Side-chain swaps in a minibinder against a Parachlamydia chaperone

The target is type III secretion specific chlamydia chaperone 1, from Parachlamydia.

Target sequence: MQLEEILREYGRRKGIGKLELDDEGICRLMINKTSTISFEKSLFDNGFFIYTSVGILPVDKEKELSLSALIGNLFGKETGQAHLGYEPNSRSLVLFTFISYEGLTYSKFNSDFEEFIYYMLYWISKFEELKSESGESTKKGLYHPIDEKNKNIFYA

Starting binder sequence: SKEKFIKFLKRYQKEGHLKPVADLDKPMNQKFLFNLFVFLNGGDPSVTQEDFDKFLKKFVKIQ

In silico complex, binder last:
């Protein structure tokens, strides 16, 4: 199945309407009213990316939290099939994975997506806990990790 | 609520044989597991016995 078909089927099964890619091949989905997940067609490989911000690194804890992310990333110990990367312009820690179209069914997509959500929520909570050990809180709730205003966010 | 959800988890841990569940007294683990439950429950934070049983079935598969 291609990404467009998967998103259509997901929207149908969840009762949230027809999910569509924008002109750049991206669909944004809000989970639990707090987390935005992006689906993006790959330009080069036969598949698509799923990705989200799991937190923004405070300047005074950048090295400590980056090391925790590297430790968790080792052989997928705390990321499963996903990976953690650092986006330096936004100072965002990003969880991402690549989904191949080869042999892809909706059932396999749904299984992979639920696993991605597991690690997304795990890292969001872990990062908040690590930040709070210094007594400082970061933004929560209404914050959208996607930098620019995007009116094509679908709510799940 | 999160408190009710954690009570259900603790009860099932005591009544089950062995469950690979994280330390339920740690706030990080409580927050993580409750948010996972909410997601798997279609965004509904309400905790019923039926919804909790569905959560456990999916949670085991993800692990």
């Amino acid at each position: 199945m291609q990404l467009e078909e998967i998103l259509r089927e997901y929207g149908r099964r969840k009762g949230i309407g027809k999910l569509e890619l924008d002109d750049e091949g991206i669909c944004r989905l809000m989970i639990n009213k707090t987390s935005t997940i992006s689906f993006e067609k790959s330009l080069f490989d036969n598949g698509f990316f799923i990705y989200t911000s799991v937190g923004i690194l405070p300047v005074d804890k950048e090295k400590e939290l980056s090391l925790s992310a590297l430790i968790g990333n080792l052989f997928g110990k705390e990321t499963g099939q996903a990976h953690l990367g650092y986006e330096p312009n936004s100072r965002s820690l990003v969880l991402f994975t690549f989904i191949s179209y080869e042999g892809l069914t909706y059932s396999k997509f749904n299984s992979d997506f639920e696993e991605f959500i597991y690690y997304m929520l795990y890292w969001i909570s872990k990062f908040e806990e690590l930040k709070s050990e210094s007594g400082e809180s970061t933004k929560k709730g209404l914050y959208h990790p996607i930098d620019e205003k995007n009116k094509n966010i679908f709510y799940a | 609520s999160k408190e009710k959800f954690i009570k259900f988890l603790k009860r099932y841990q005591k009544e089950g044989h062995l469950k690979p569940v994280a330390d339920l007294d740690k706030p990080m683990n409580q927050k993580f597991l409750f948010n996972l439950f909410v997601f798997l429950n279609g965004g509904d934070p309400s905790v019923t016995q039926e919804d909790f049983d569905k959560f456990l079935k999916k949670f085991v598969k993800i692990q």

All structures and binding effects described here are computed predictions, not measurements.

Mutant 1. Swapping the binder's methionine 28 to glutamine leaves predicted binding about level with the starting design, which remains the incumbent. Met28, in helix 3, lies against the target's Ser125, Lys126 and Glu129. Glutamine keeps the Glu129 contact and makes a backbone hydrogen bond with Ser125, but the binder shifts, losing a salt bridge to target Glu128 and a hydrogen bond to target Asn32.

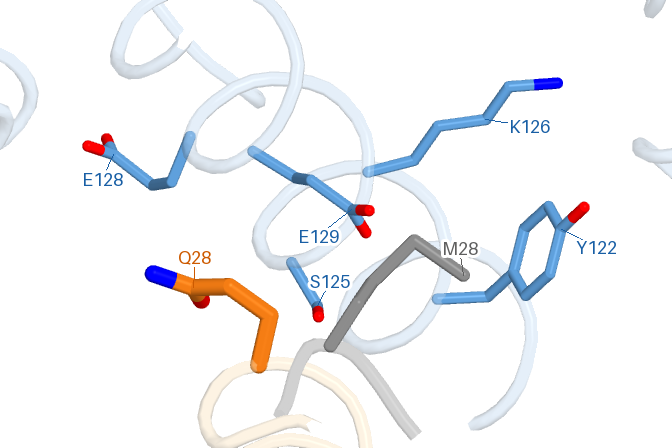
Methionine 28 (gray) to glutamine (orange), with target residues including Ser125, Lys126 and Glu129 in blue. Here and below, any dashes link polar atoms that lie close in one sampled model; the text follows the consensus of the predictions, so the two can differ.

Mutant 2. With lysine 31 to alanine in helix 3 and lysine 58 to asparagine in helix 4, predicted binding is reduced. The lysines form salt bridges with target Glu128 and Glu114 respectively, and the mutant cannot be placed reliably. Lost charge pairing is a plausible cause, though neither swap is tested alone.

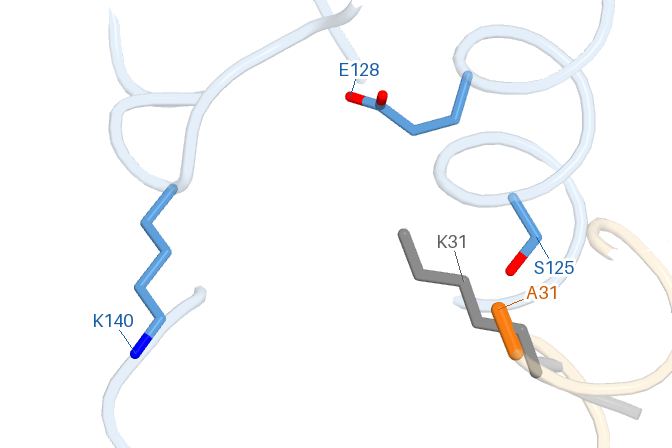
Lysine 31 to alanine, near target Ser125, Glu128 and Lys140.

Mutant 3. Phenylalanine 39 to proline, together with lysine 58 to aspartate, reduces predicted binding. Phe39, in helix 3, rests on target Ile31 and Ile117 and makes a backbone hydrogen bond with target Asn32. No dependable pose emerges. Proline may distort the helix, and aspartate may repel target Glu114.

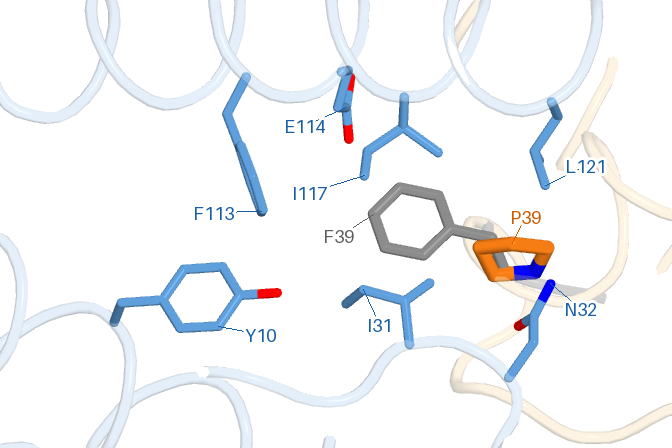
Phenylalanine 39 to proline, overlaid on the incumbent's pose beside target Ile31, Asn32 and Ile117.

Mutant 4. Combining phenylalanine 32 to methionine with phenylalanine 39 to glutamine lowers predicted binding. The binder's Phe32, also in helix 3, nestles against target Tyr118, Leu121 and Tyr122. The mutant's placement is uncertain, but removing both rings probably leaves this hydrophobic surface poorly covered.

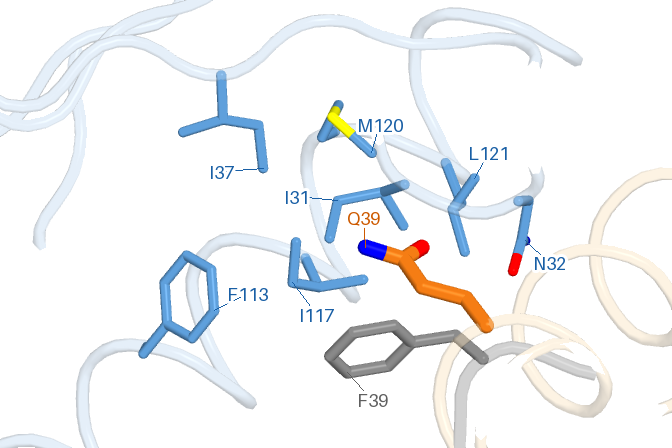
Phenylalanine 39 to glutamine, overlaid on the incumbent's pose near target Ile31, Asn32 and Ile117.

Mutant 5. After phenylalanine 8 to leucine, in helix 1, predicted binding is essentially unchanged. Neither side chain touches the target consistently. As the binder shifts, its Met28 reaches target Tyr122 while its Leu40 leaves target Glu114, perhaps an even trade.

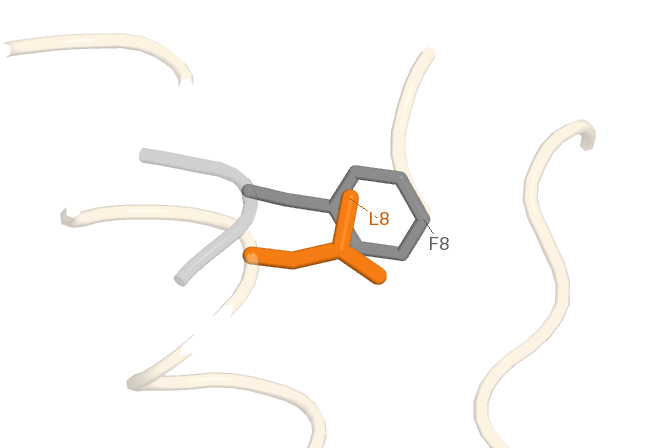
Phenylalanine 8 to leucine, with no target residue close enough to draw.

Mutant 6. Methionine 28 to lysine makes little difference to predicted binding. In a shifted pose, lysine stays against target Glu129 but gives up Ser125 and Lys126. Together with the glutamine result, this suggests that the position tolerates long, flexible side chains of varied polarity.

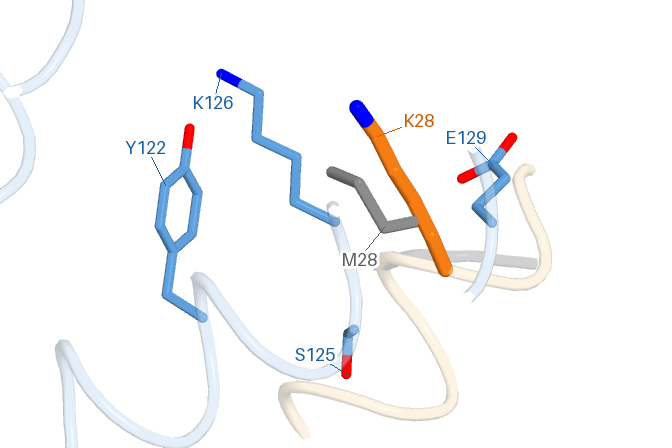
Methionine 28 to lysine, beside target Tyr122, Ser125, Lys126 and Glu129.

Mutant 7. When phenylalanine 39 to valine is paired with isoleucine 62 to lysine, predicted binding is reduced. Ile62, in helix 4, leans on target Tyr118 in the incumbent; the mutant has no trustworthy pose. Valine may be too short to span the target's Ile31 and Ile117, although the lysine could also be responsible.

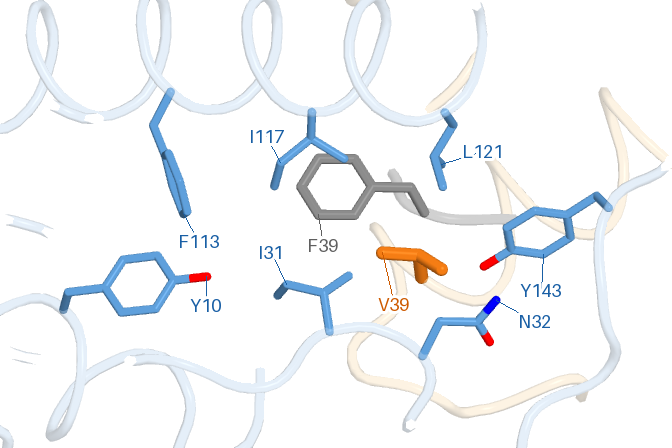
Phenylalanine 39 to valine, with target Ile31, Asn32 and Ile117.

Mutant 8. Leucine 36 to methionine, in helix 3, holds predicted binding about steady. The pose shifts, and methionine retains leucine's contacts with target Tyr118 and Leu121 while adding Ile117. Either hydrophobic side chain appears adequate here.

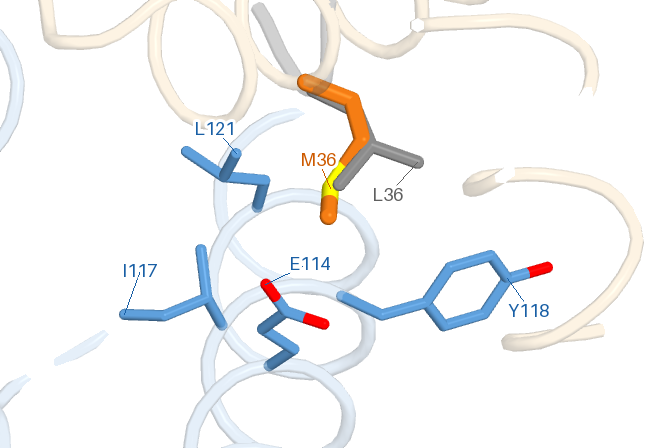
Leucine 36 to methionine, among target Ile117, Tyr118 and Leu121.

Mutant 9. Leucine 36 to glycine reduces predicted binding. The complex can no longer be modelled with confidence. Glycine offers no side chain to target Tyr118 and Leu121 and tends to loosen helices; either effect could explain why it fares worse than methionine.

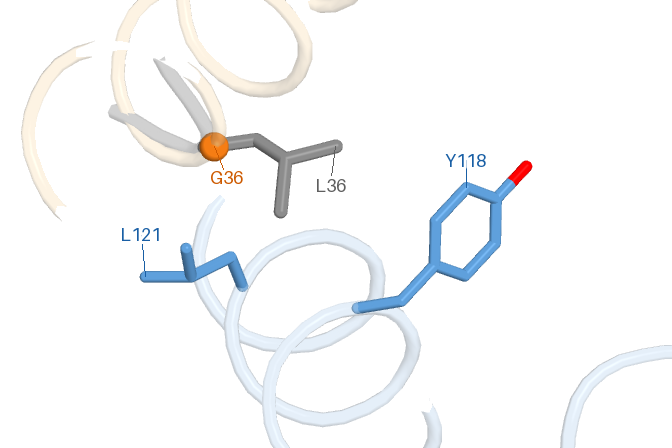
Leucine 36 to glycine, overlaid on the incumbent's pose by target Tyr118 and Leu121.

Mutant 10. With asparagine 35 to threonine, in helix 3, predicted binding falls. Asn35 makes a backbone hydrogen bond with target Asn32 and touches target Leu121, whereas the mutant finds no reliable position. Threonine, shorter and branched near the backbone, may not reproduce that geometry.

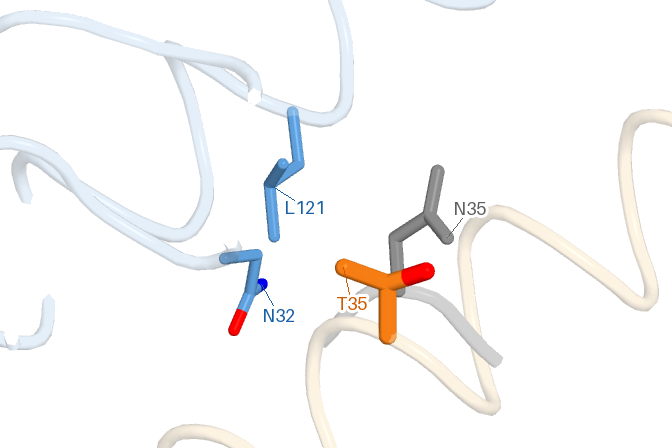
Asparagine 35 to threonine, next to target Asn32 and Leu121.

Mutant 11. Phenylalanine 32 to tryptophan plus phenylalanine 39 to threonine leaves predicted binding roughly unchanged, and the incumbent stays. The binder sits differently, however: Trp32 meets target Tyr51, Glu87 and Val94, while Thr39 only grazes target Thr34. The tie therefore does not show that the original site accepts these swaps.

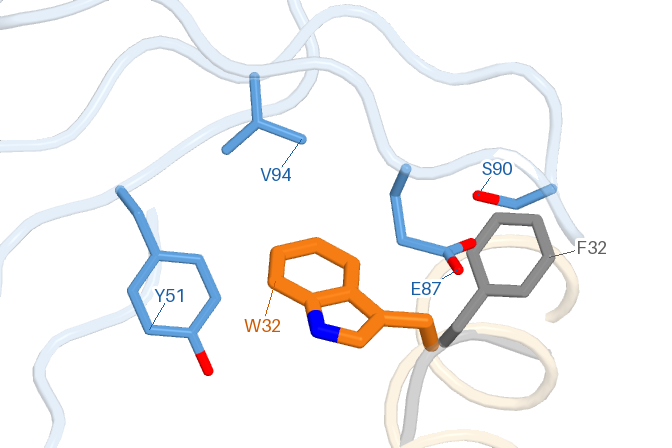
Phenylalanine 32 to tryptophan, with the old binder overlaid on the new pose near target Tyr51, Glu87 and Val94.

Mutant 12. Swapping asparagine 35 to tryptophan gives reduced predicted binding. No convincing pose results, and the large ring may crowd the space by target Asn32 and Leu121. Since threonine also loses, asparagine's particular shape and polarity seem to matter.

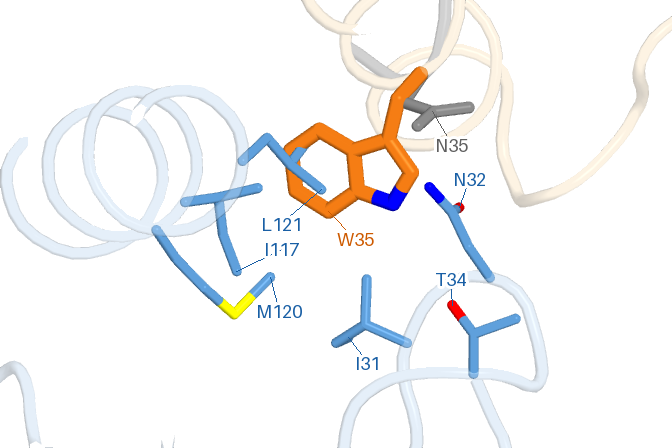
Asparagine 35 to tryptophan, overlaid on the incumbent's pose beside target Asn32 and Leu121.

Mutant 13. Leucine 40 to phenylalanine, in helix 3, improves predicted binding, and this mutant becomes the incumbent. Both side chains lie against target Glu114, but the broader ring may cover its nonpolar stem better. The binder shifts, bringing its Met28 onto target Tyr122 and taking its Phe59 off target Tyr118.

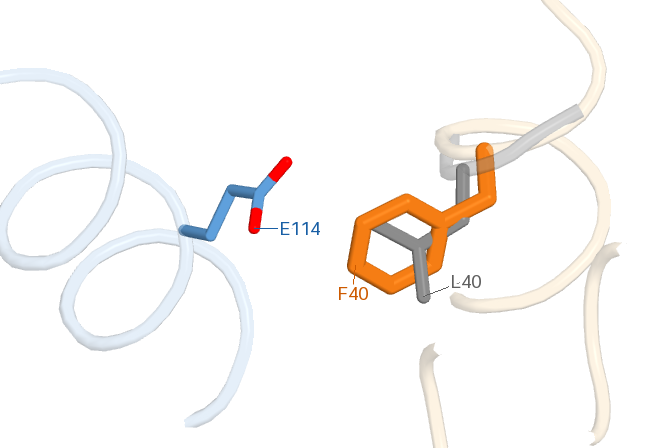
Leucine 40 to phenylalanine, beside target Glu114.

Mutant 14. With proline 20 to serine and lysine 31 to leucine, predicted binding is improved, and both swaps carry forward. Loop position 20 has no lasting target contact before or after. Lys31 by now only brushes target Ser125 and Glu128, whereas leucine settles against target Ser125 and Lys140. The pose shifts so that helix 1 engages target Glu114, through a salt bridge from Lys4 and packing by Phe8, while the binder's Lys58 salt bridge and Ile62 contact disappear. The contacts point to leucine, but this pair cannot separate the swaps.

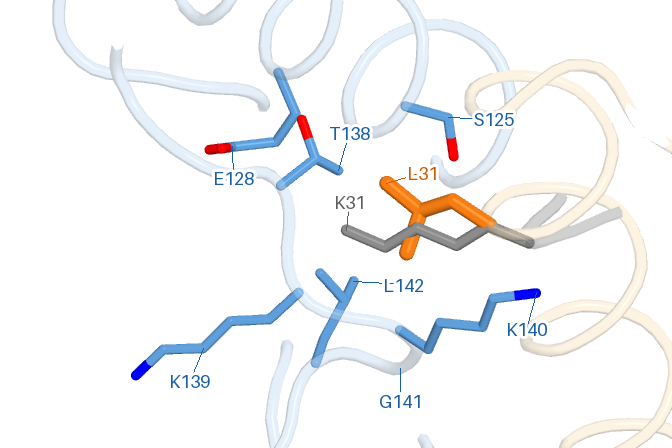
Lysine 31 to leucine, near target Ser125, Glu128 and Lys140.

Mutant 15. Valine 21 to proline, in helix 2, yields improved predicted binding and a new incumbent. Neither residue holds a contact with the target, so contacts do not explain the gain. Proline may help set the local backbone shape.

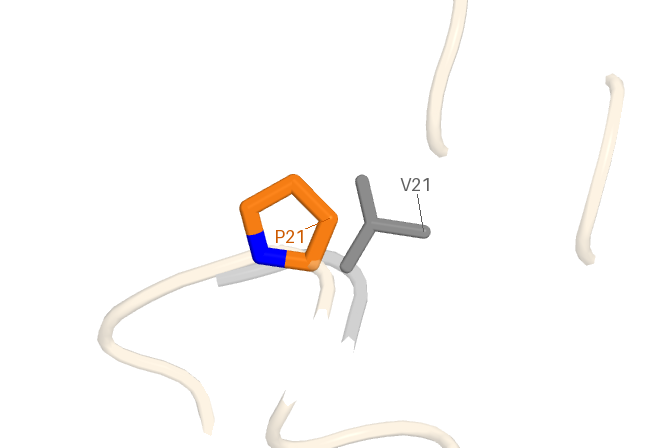
Valine 21 to proline, with no target residue within drawing distance.

Mutant 16. On swapping leucine 31 to lysine, predicted binding is sharply reduced. Packing against target Ser125 gives way to glancing contact with Ser125 and Glu128. The binder's Lys4 and Phe8 leave target Glu114, and its Lys58 and Ile62 contacts return. This reversal isolates position 31 and suggests that leucine supports the pose that engages helix 1.

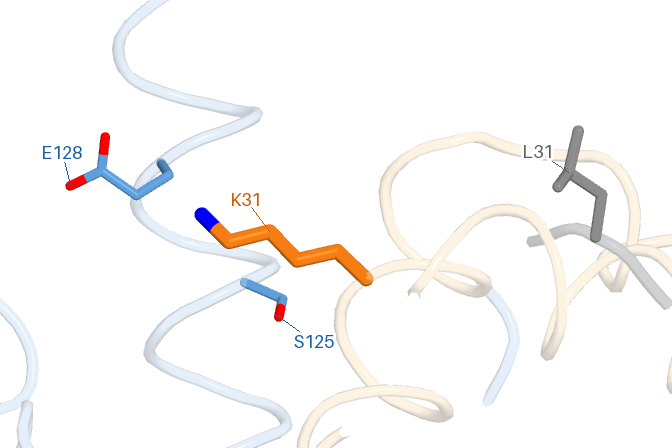
Leucine 31 to lysine, with the old binder overlaid on the new pose by target Ser125 and Glu128.

Mutant 17. Phenylalanine 40 to leucine greatly reduces predicted binding. The ring's contact with target Glu114 goes, and leucine finds no steady replacement. The binder's Phe8 also loses target Glu115, and its Tyr12 loses both packing and a backbone hydrogen bond with target Tyr118. Phe40 thus seems to help hold helix 1 against the target.

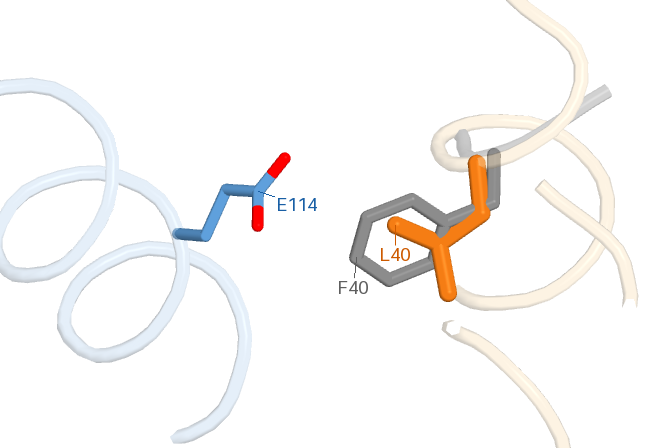
Phenylalanine 40 to leucine, near target Glu114.

Mutant 18. Isoleucine 62 to alanine leaves predicted binding much the same, and the incumbent keeps isoleucine. Neither residue has a stable target contact in this pose, which probably explains the tolerance.

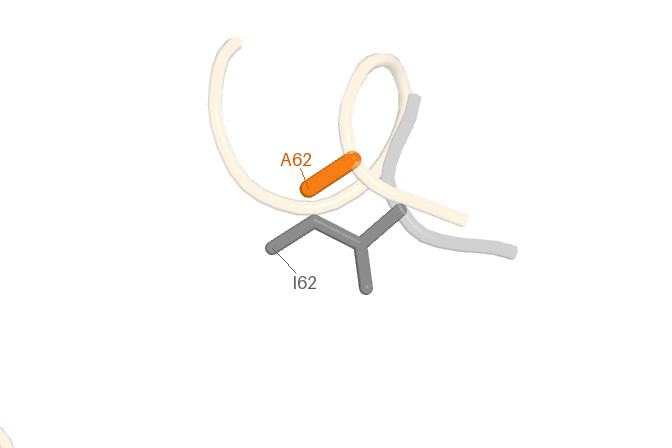
Isoleucine 62 to alanine, with no target residue near enough to show.

The best design is mutant 15, which carries proline 20 to serine, valine 21 to proline, lysine 31 to leucine and leucine 40 to phenylalanine. Its predicted binding is greatly improved over the start, and its interface is modelled with confidence.

Final binder sequence: SKEKFIKFLKRYQKEGHLKSPADLDKPMNQLFLFNLFVFFNGGDPSVTQEDFDKFLKKFVKIQ

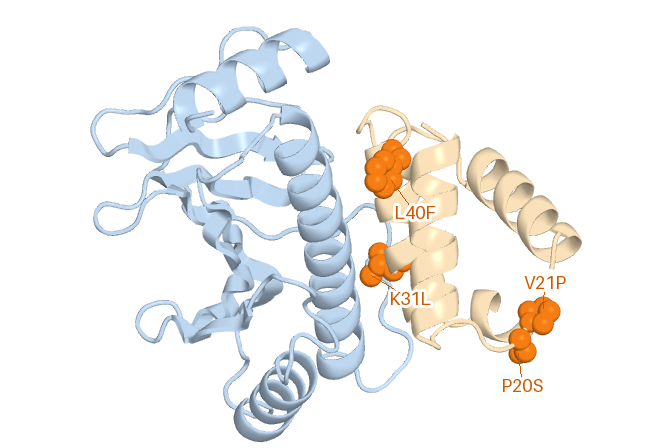
The final complex, with the target pale blue, the binder pale orange and side chains that differ from the start as orange spheres.

Against this target, the predictions favor a largely hydrophobic face on binder helix 3. Phe32 and Leu36 cover target Tyr118 and Leu121, Phe39 covers target Ile31 and Ile117, and Asn35 supplies a polar link to target Asn32. Leucine at binder position 31 and phenylalanine at 40 have the firmest support, since reversing either is very costly. Proline is favored at 21, while serine at 20 is never tested alone.

The favored pose also uses binder helix 1. Its Lys4 and Arg11 pair with target Glu114 and Glu115 respectively, its aromatic Phe8 and Tyr12 meet target Tyr118, and its Glu15 hydrogen bonds to target Tyr118 and Tyr119. In a binder loop, Asp44 pairs with target Lys33. These roles rest on the modelled structure, without direct swaps in this pose.

Binder position 62 tolerates alanine, and in the starting design 28 accepts glutamine or lysine and 36 accepts methionine. The predictions disfavor glycine at 36 and threonine or tryptophan at 35. They also argue for keeping the phenylalanines at 32 and 39, though only from paired swaps, each of which either reduces predicted binding or moves the binder to a different pose.